The target is an alpha/beta hydrolase from Betaproteobacteria.

Target sequence: MNLLAVFALAWAGVSALADPVTTTVVHPASSRQIPLAIYTPSLDGCQPPCRAALFGTGYTVAAKDYSFIGNALAKQGYLTIIVQHDLEGDAPMPNTGNIAKDRGAYWRRGADALAYLLQALPKQFPAYQWQKVTLMGHSQGGDIAALYTAENPQAVAALVTLDNRRVPLPQNGSLPVLTLRSADQPADAGVLPAPSTQLPERFCRVNLPDTKHNDMNDHGTPASRQVMQDAIIAFLQNDVCRP

Starting binder sequence: DSLPDRFLQAIYAGDTDAIDELLVELRRDARDIFGDPDDDDALDGNALRLLRALARYAARKKNDARAQMFKEVAEDAKSVKDFARRLKKRLKGA

In silico complex, binder last:
Amino acid sequence: MNLLAVFALAWAGVSALADPVTTTVVHPASSRQIPLAIYTPSLDGCQPPCRAALFGTGYTVAAKDYSFIGNALAKQGYLTIIVQHDLEGDAPMPNTGNIAKDRGAYWRRGADALAYLLQALPKQFPAYQWQKVTLMGHSQGGDIAALYTAENPQAVAALVTLDNRRVPLPQNGSLPVLTLRSADQPADAGVLPAPSTQLPERFCRVNLPDTKHNDMNDHGTPASRQVMQDAIIAFLQNDVCRP
Amino acid sequence: DSLPDRFLQAIYAGDTDAIDELLVELRRDARDIFGDPDDDDALDGNALRLLRALARYAARKKNDARAQMFKEVAEDAKSVKDFARRLKKRLKGA
Repeated sequence: MNLLAVFALAWAGVSALADPVTTTVVHPASSRQIPLAIYTPSLDGCQPPCRAALFGTGYTVAAKDYSFIGNALAKQGYLTIIVQHDLEGDAPMPNTGNIAKDRGAYWRRGADALAYLLQALPKQFPAYQWQKVTLMGHSQGGDIAALYTAENPQAVAALVTLDNRRVPLPQNGSLPVLTLRSADQPADAGVLPAPSTQLPERFCRVNLPDTKHNDMNDHGTPASRQVMQDAIIAFLQNDVCRP
Repeated sequence: DSLPDRFLQAIYAGDTDAIDELLVELRRDARDIFGDPDDDDALDGNALRLLRALARYAARKKNDARAQMFKEVAEDAKSVKDFARRLKKRLKGA
């Protein structure tokens, strides 16, 4: 192999999008498989201990379909782990008319997966800050992140949700909360602060008039993904709530 | 019986009227699970997403030729209407 061929291969892989490391972690108690897409920071852009973020997928969405989150946060110095909550061949979500009954077990399973990952990942990534992590998620993944945060607020540096609709967001001012809201699917009562009340300290709601709930992933428009990335980065890096 | 089991039962029987009725139920469930968009293409896309989940589950549970055909047709279809057309064609050829 000549020097030019080796150099050309190196350049072909460098400047586009870094591929994440894909792997599967197995929860030891349940044997539940937890597929991950791991985006390692692309620069020496953080001072140790560097920050970590876990992003939970929406119902039936693959981890690979949230690369816009993984890449954007890794560029900001976050070890970013996209956590796939649903597996091919899982039993389909029931639809009995009772959301809590139909979905509660799915939220619990997701929260248990997050709990295990936060126990296991520090061993693999010791240079990162694991005492407080950024938890994120889209739709169901956001509800799972909100459930975990409600049960473990001391473990969470910030909660970021993309249009979670079912589980109440923390409203007591104990941690930073960002929620991005779609144009087409409202949250259930109690998920967001009541319209008639002052927003909690460090609570940021961003309405996205051109973004649909089911397009808050890699299949959304480039403009919509950019607006979401900018809002998340402004909040996490600069404590700025962008409307 | 669950919706994926009822789909399999209709497929085993070659019961195309039952398949059409199950697709109506599927569309209702997709509205309740993924939301009720104004755009008919978005609604069909959500229903197809749910259909693929049902078919994958059915194929994992049974792993026979009809269950694998259900999965293959659901994954290849461009819409729920296209799925119905493809599935009925495969059932006639079987």

All structures and binding effects described here were predicted by computation, not measured.

The first variant combined D32R and F34A in the binder's second helix. D32 had hydrogen-bonded to the target's N95, with a backbone hydrogen bond to R103. F34 had rested against the target's Y59 and made backbone hydrogen bonds with Q185 and N214. In simulations of the complex, the variant was predicted to bind far less favorably than the starting design, which remained the running best. No reliable binding mode emerged. An arginine near the target's R103 could have been repelled, and alanine removed most of a hydrophobic side chain, but the two effects could not be separated.

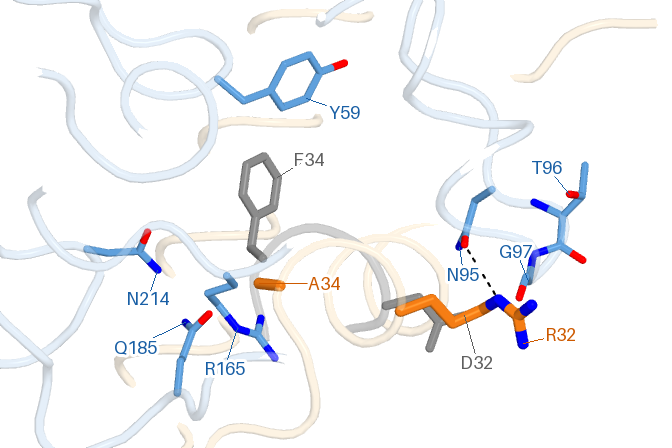
D32R and F34A near the target's Y59, N95, Q185 and N214, with old side chains in gray, new ones in orange and target residues in blue. The close-ups each come from a single predicted structure, whose polar contacts are dashed; a bond that most other predictions lack is treated as absent in the text.

The next variant paired F34L, at the residue lying against the target's Y59, with D39L, in a binder loop where the aspartate had no lasting contact with the target. Predicted affinity stayed about level, and neither mutation was kept. L34 preserved the backbone hydrogen bonds with Q185 and N214 but no longer lay against Y59, while L39 stayed clear of the target. The binder's D38 picked up a salt bridge with the target's K212. The aromatic ring seemed dispensable, although that new bridge might have masked a loss.

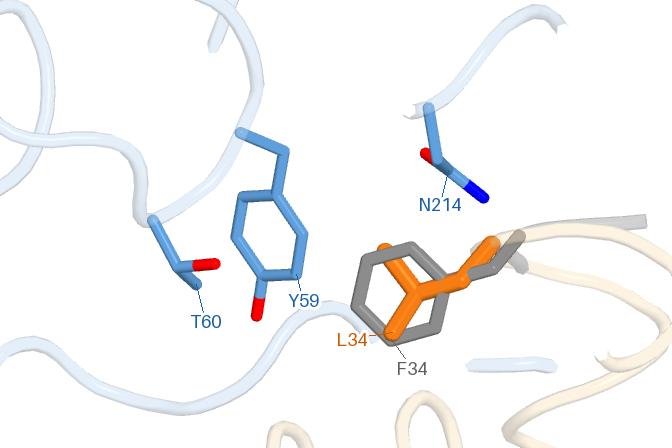
F34L with the target's Y59, T60 and N214.

D32E added one methylene to the binder aspartate that hydrogen-bonded to the target's N95. The modelled interface was plausibly more stable, and this variant became the running best. E32 gave up the hydrogen bond to N95 but still leaned on that residue, kept the backbone hydrogen bond to R103, and formed a salt bridge with the target's R166. The longer side chain probably brought the same negative charge within reach of an arginine that aspartate had not engaged.

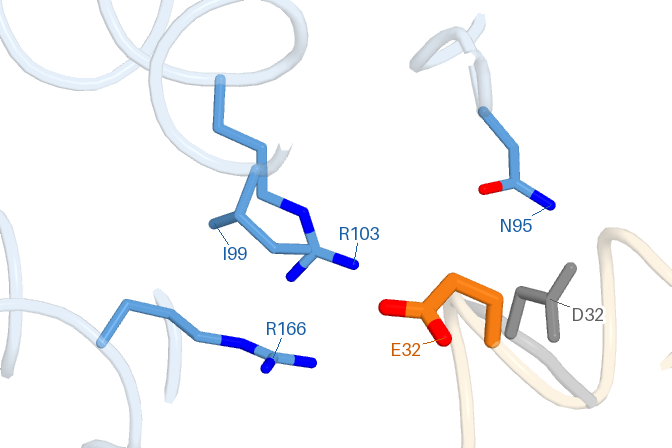
D32E with the target's N95, I99, R103 and R166.

In the binder's third helix, L54H replaced a leucine that sat against the target's P92. The variant was predicted to bind more favorably than the running best, and H54 was carried forward. The histidine touched the same proline and gained no new partner, so the contacts alone did not explain the improvement. A flat ring can stack well on proline, and a more polar residue may have suited a partly exposed site, but both ideas were conjecture.

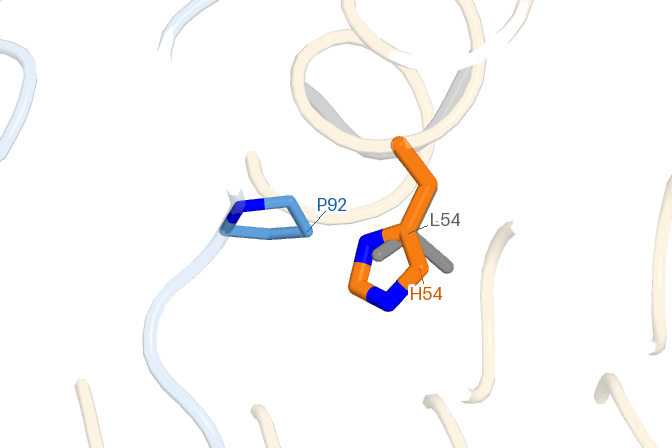
L54H with the target's P92.

D29F changed a second-helix aspartate that lay against the target's N95 and hydrogen-bonded to it. Computed affinity fell steeply relative to the running best, and the mutation was dropped. The binder could no longer be placed on the target with confidence. Phenylalanine has no side-chain group to replace that hydrogen bond, and its bulk may have been hard to accommodate beside the target's loop.

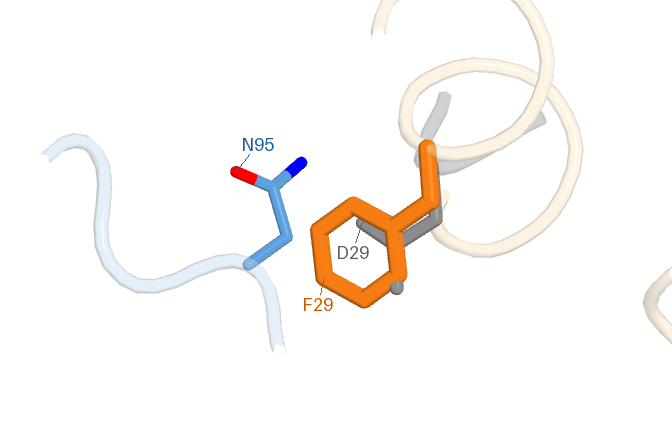
D29F with the target's N95.

D29K put a long, positively charged side chain in place of the same partner of N95. The predicted interface was much less stable, so D29 stayed. Again there was no dependable model of the complex. Lysine is polar, but its amine cannot accept a hydrogen bond as a carboxylate does, and it extends much farther from the helix. Polarity alone was apparently not enough here.

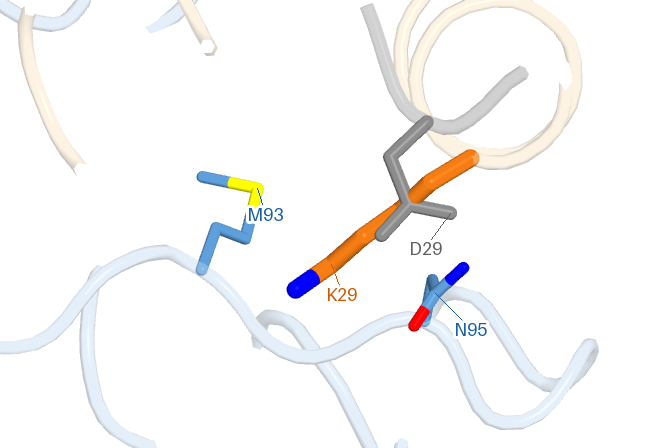
D29K with the target's M93 and N95.

D29E kept the carboxylate with which the binder had met N95 and moved it out by one carbon. Simulations predicted that this variant would bind far less favorably than the running best, and it was discarded. It too lacked a well-defined binding mode. Since the charge was unchanged, the likely problem was geometry: the substitution that had helped at position 32 seemed to misplace the acid at position 29, only a helical turn away.

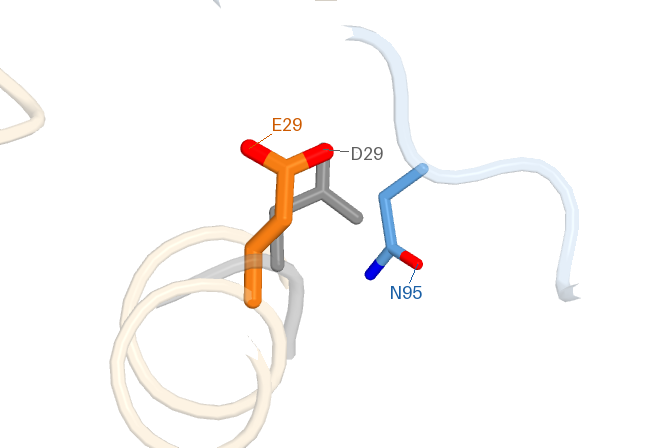
D29E with the target's N95.

N46L and R49S were made together in the binder's third helix. In the running best, N46 only grazed the target's N214, while R49 hydrogen-bonded to T60 and to the backbone of Y59. Predicted affinity dropped sharply, and both mutations were set aside. L46 remained at the fringe of N214, and S49 just brushed T60, with the arginine's hydrogen bonds gone. The salt bridge from the binder's E32 to R166 also disappeared. The binder's D38 gained a bridge to K212 and its R60 a hydrogen bond to the backbone of G89, but these did not compensate. Shortening R49 was the likelier cause, though it was not tested alone.

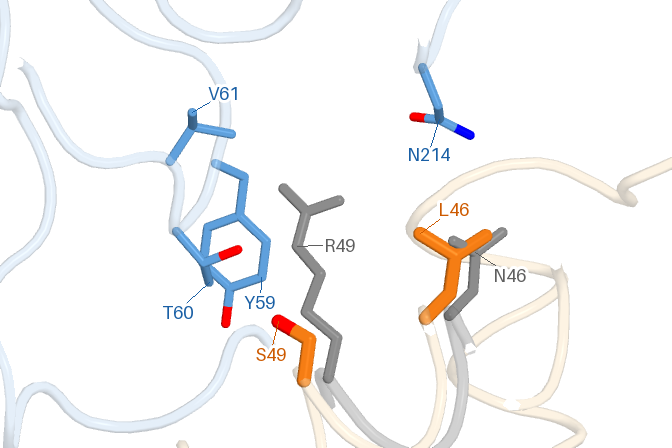
R49S and N46L with the target's Y59, T60, V61 and N214.

F34Q exchanged the binder's ring beside the target's Y59 for a polar amide. The modelled interface was far less stable, and F34 was retained. No convincing bound arrangement was found. Together with the earlier tolerance of leucine, this suggested that position 34 needed hydrophobic bulk, perhaps to hold the local backbone in place for its hydrogen bonds with Q185 and N214.

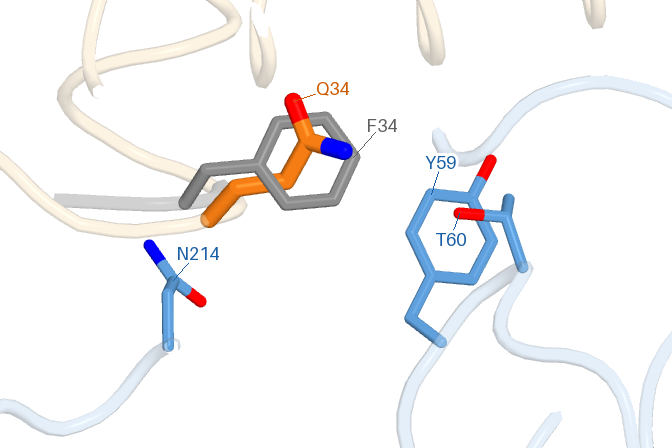
F34Q with the target's Y59, T60 and N214.

D29H placed an imidazole where the binder's aspartate had hydrogen-bonded to the target's N95. Computed binding was far less favorable than that of the running best, and the mutation was rejected. H29 still touched N95, but the hydrogen bond was missing. Taken with phenylalanine, lysine and glutamate, this pointed to a need for a short hydrogen-bond acceptor in just the position that aspartate provided.

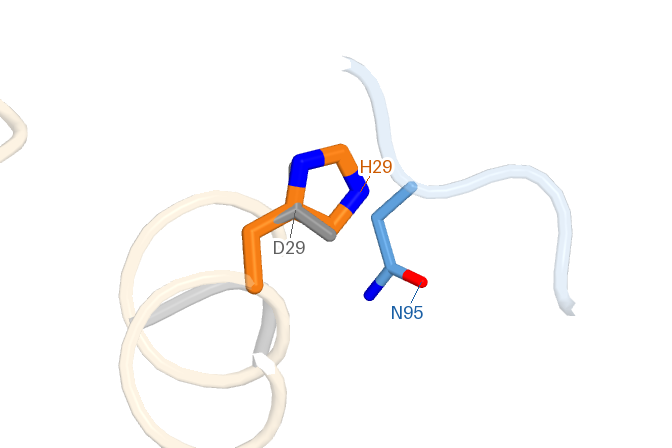
D29H with the target's N95.

N46Y and A53V enlarged two residues of the binder's third helix. N46 had made only slight contact with the target's N214, and A53 with D90 and P92. Predicted affinity rose, and the pair joined E32 and H54 in the running best. Y46 lay against N214 and hydrogen-bonded to it, while V53 fitted against the target's T60 and P92. Both appeared to fill space that the smaller residues had left open, and neither could be given the credit alone.

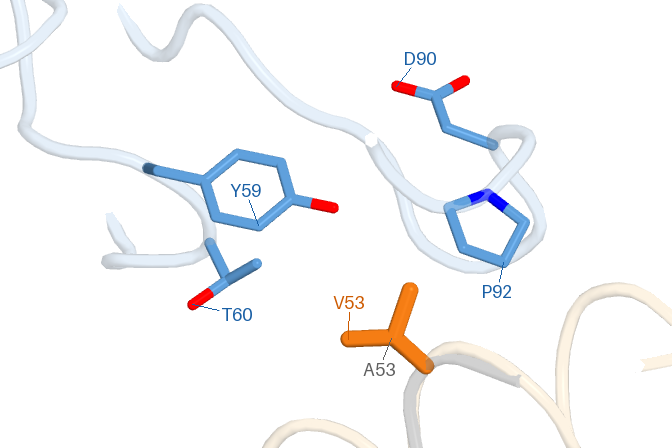
A53V with the target's Y59, T60, D90 and P92.

Y57L altered a third-helix tyrosine that stretched along the target's loop across G89, D90, A91 and P92. The computed interface was much less stable, so Y57 stayed. Leucine still reached G89 and P92 but lost D90 and A91. This stretch offers exposed backbone and mostly small side chains, a surface that a broad, flat ring probably covered better than a branched aliphatic group could.

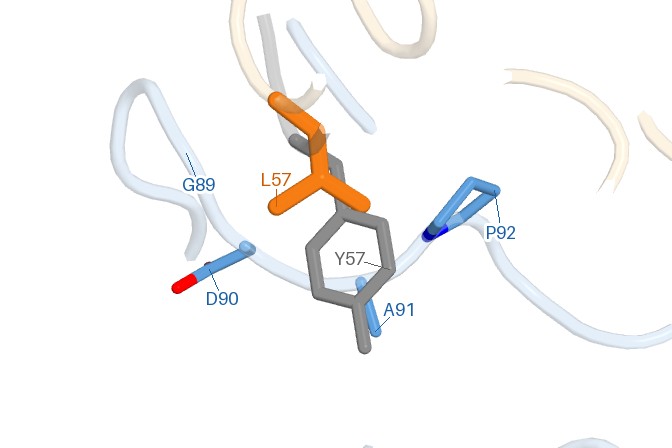
Y57L with the target's G89, D90, A91 and P92.

One turn farther along, R60K replaced the binder arginine that rested on the target's G89. The variant was predicted to bind about as favorably as the running best, and it was not adopted. K60 made the same contact with G89. A long, positively charged side chain of either kind seemed adequate, with no clear need for the guanidinium group.

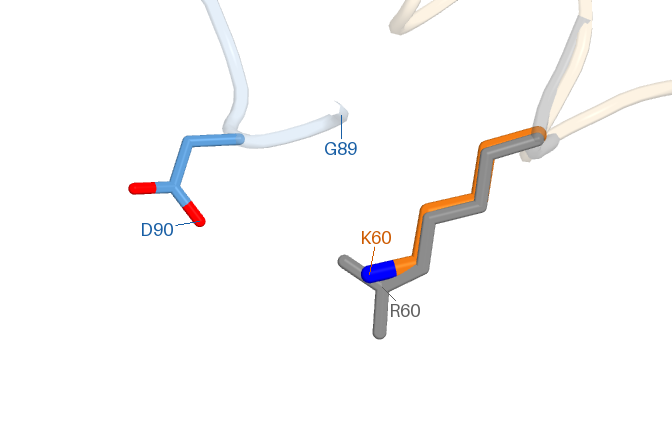
R60K with the target's G89 and D90.

E32D and V53R came as a pair. The binder's E32 had touched the target's N95 and formed the salt bridge with R166, and V53 had nestled against T60 and P92. Predicted affinity fell far below that of the running best, which kept E32 and V53. D32 recovered its hydrogen bond to N95 but lost R166. R53 traded the valine's contacts for a salt bridge with the target's D86 and a hydrogen bond to the backbone of L87. Meanwhile the binder's Y57 slipped off G89, and its K71 lost a salt bridge with the target's E88, although E75 also left its like-charge encounter with E88. Undoing D32E probably cost something, and the large arginine may have disturbed the fit along the loop despite its new polar contacts.

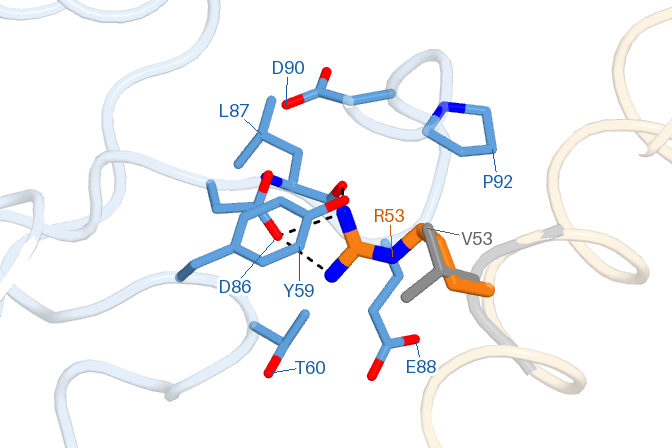
V53R with the target's Y59, T60, D86, L87, E88, D90 and P92.

F34L was then made by itself, again replacing the binder's ring next to the target's Y59. The modelled interface was about as stable as before, and the running best kept F34. Leucine once more lost the contact with Y59 while preserving the backbone hydrogen bonds with Q185 and N214. With no second mutation present, this supported the inference that a sizeable hydrophobic residue was sufficient.

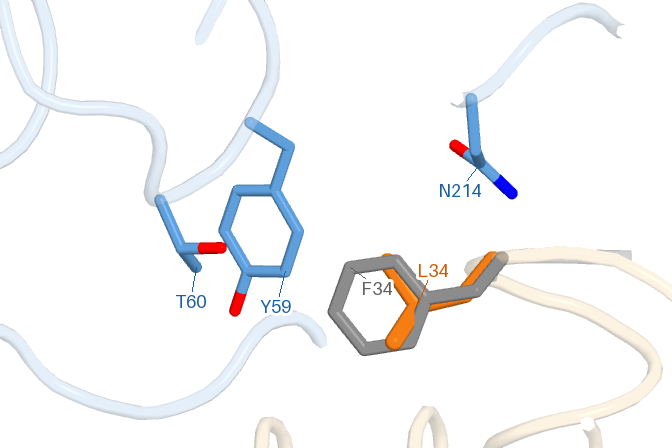
F34L with the target's Y59, T60 and N214.

D1M and L3K changed the binder's N-terminus and the start of its first helix, where neither original residue had persistent contact with the target. In simulations, the variant was predicted to bind more favorably, and it became the running best. M1 and K3 formed no stable contacts with the target either, so the interface offered no explanation. An indirect effect through the binder's charge or the conformation of its first helix was possible.

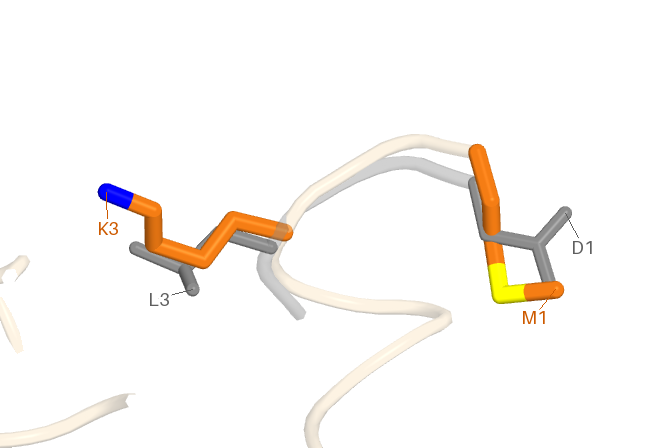
D1M and L3K, with no target residue close enough to be drawn.

F34Y and Y57V changed the binder's aromatic residues facing the target's Y59 and its G89–P92 loop, respectively. Computed affinity fell markedly, and neither mutation was kept. Y34 retained the phenylalanine's contacts and added a hydrogen bond to the target's T60, and the binder's E32 regained a backbone hydrogen bond to R103. V57, however, reached only P92, and the bridge between the binder's K71 and the target's E88 was lost. Given the result for Y57L, removing the ring at position 57 was the probable cause, leaving the value of F34Y alone unknown.

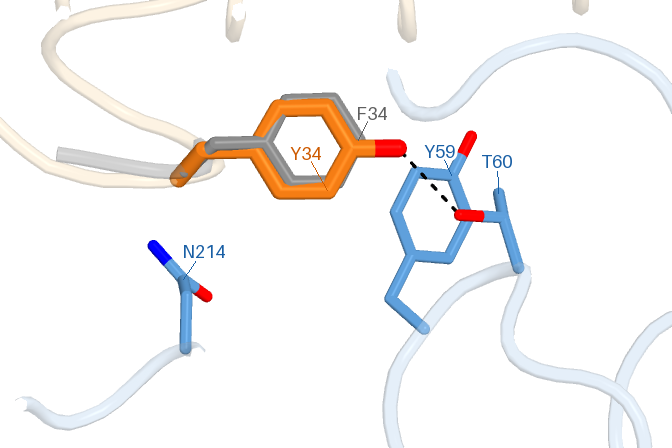
F34Y with the target's Y59, T60 and N214.

The best design overall carried D1M, L3K, D32E, N46Y, A53V and L54H. It was predicted to bind far more favorably than the starting design, with a confidently modelled interface.

Final binder sequence: MSKPDRFLQAIYAGDTDAIDELLVELRRDAREIFGDPDDDDALDGYALRLLRVHARYAARKKNDARAQMFKEVAEDAKSVKDFARRLKKRLKGA

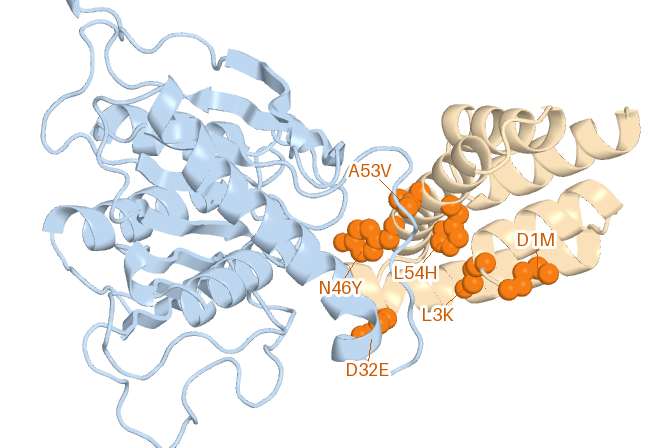
The whole final complex, with the target in pale blue, the binder in pale orange and the side chains that differ from the start as orange spheres.

For this target, the predictions favored a binder that fitted its surface loops closely with the second and third helices. On the second helix, they favored aspartate at 29 for the hydrogen bond to the target's N95, and the longer glutamate at 32, which in the final model bridged to both R103 and R166. Position 34 suited phenylalanine or leucine, with its backbone hydrogen bonds to Q185 and N214 intact. The neighboring I33, against the target's Y59 and M93, was never varied.

On the third helix, the predictions favored tyrosine at 57 across the target's G89–P92 loop and histidine at 54 against P92. Tyrosine at 46, facing N214, and valine at 53, beside P92, were favored as a pair. Arginine at 49 appeared worth keeping for its hydrogen bonds to the target's Y59 and T60, while position 60 accepted arginine or lysine. M1 and K3 helped together for reasons that remained unclear.

The predictions argued against every replacement tried for D29, even glutamate, and against glutamine at 34 or a smaller aliphatic residue at 57. Arginine at 32 or 53, alanine at 34 and serine at 49 were also suspect, though each was seen only alongside another mutation. New salt bridges and hydrogen bonds did not rescue variants that had given up established contacts with the target's loops.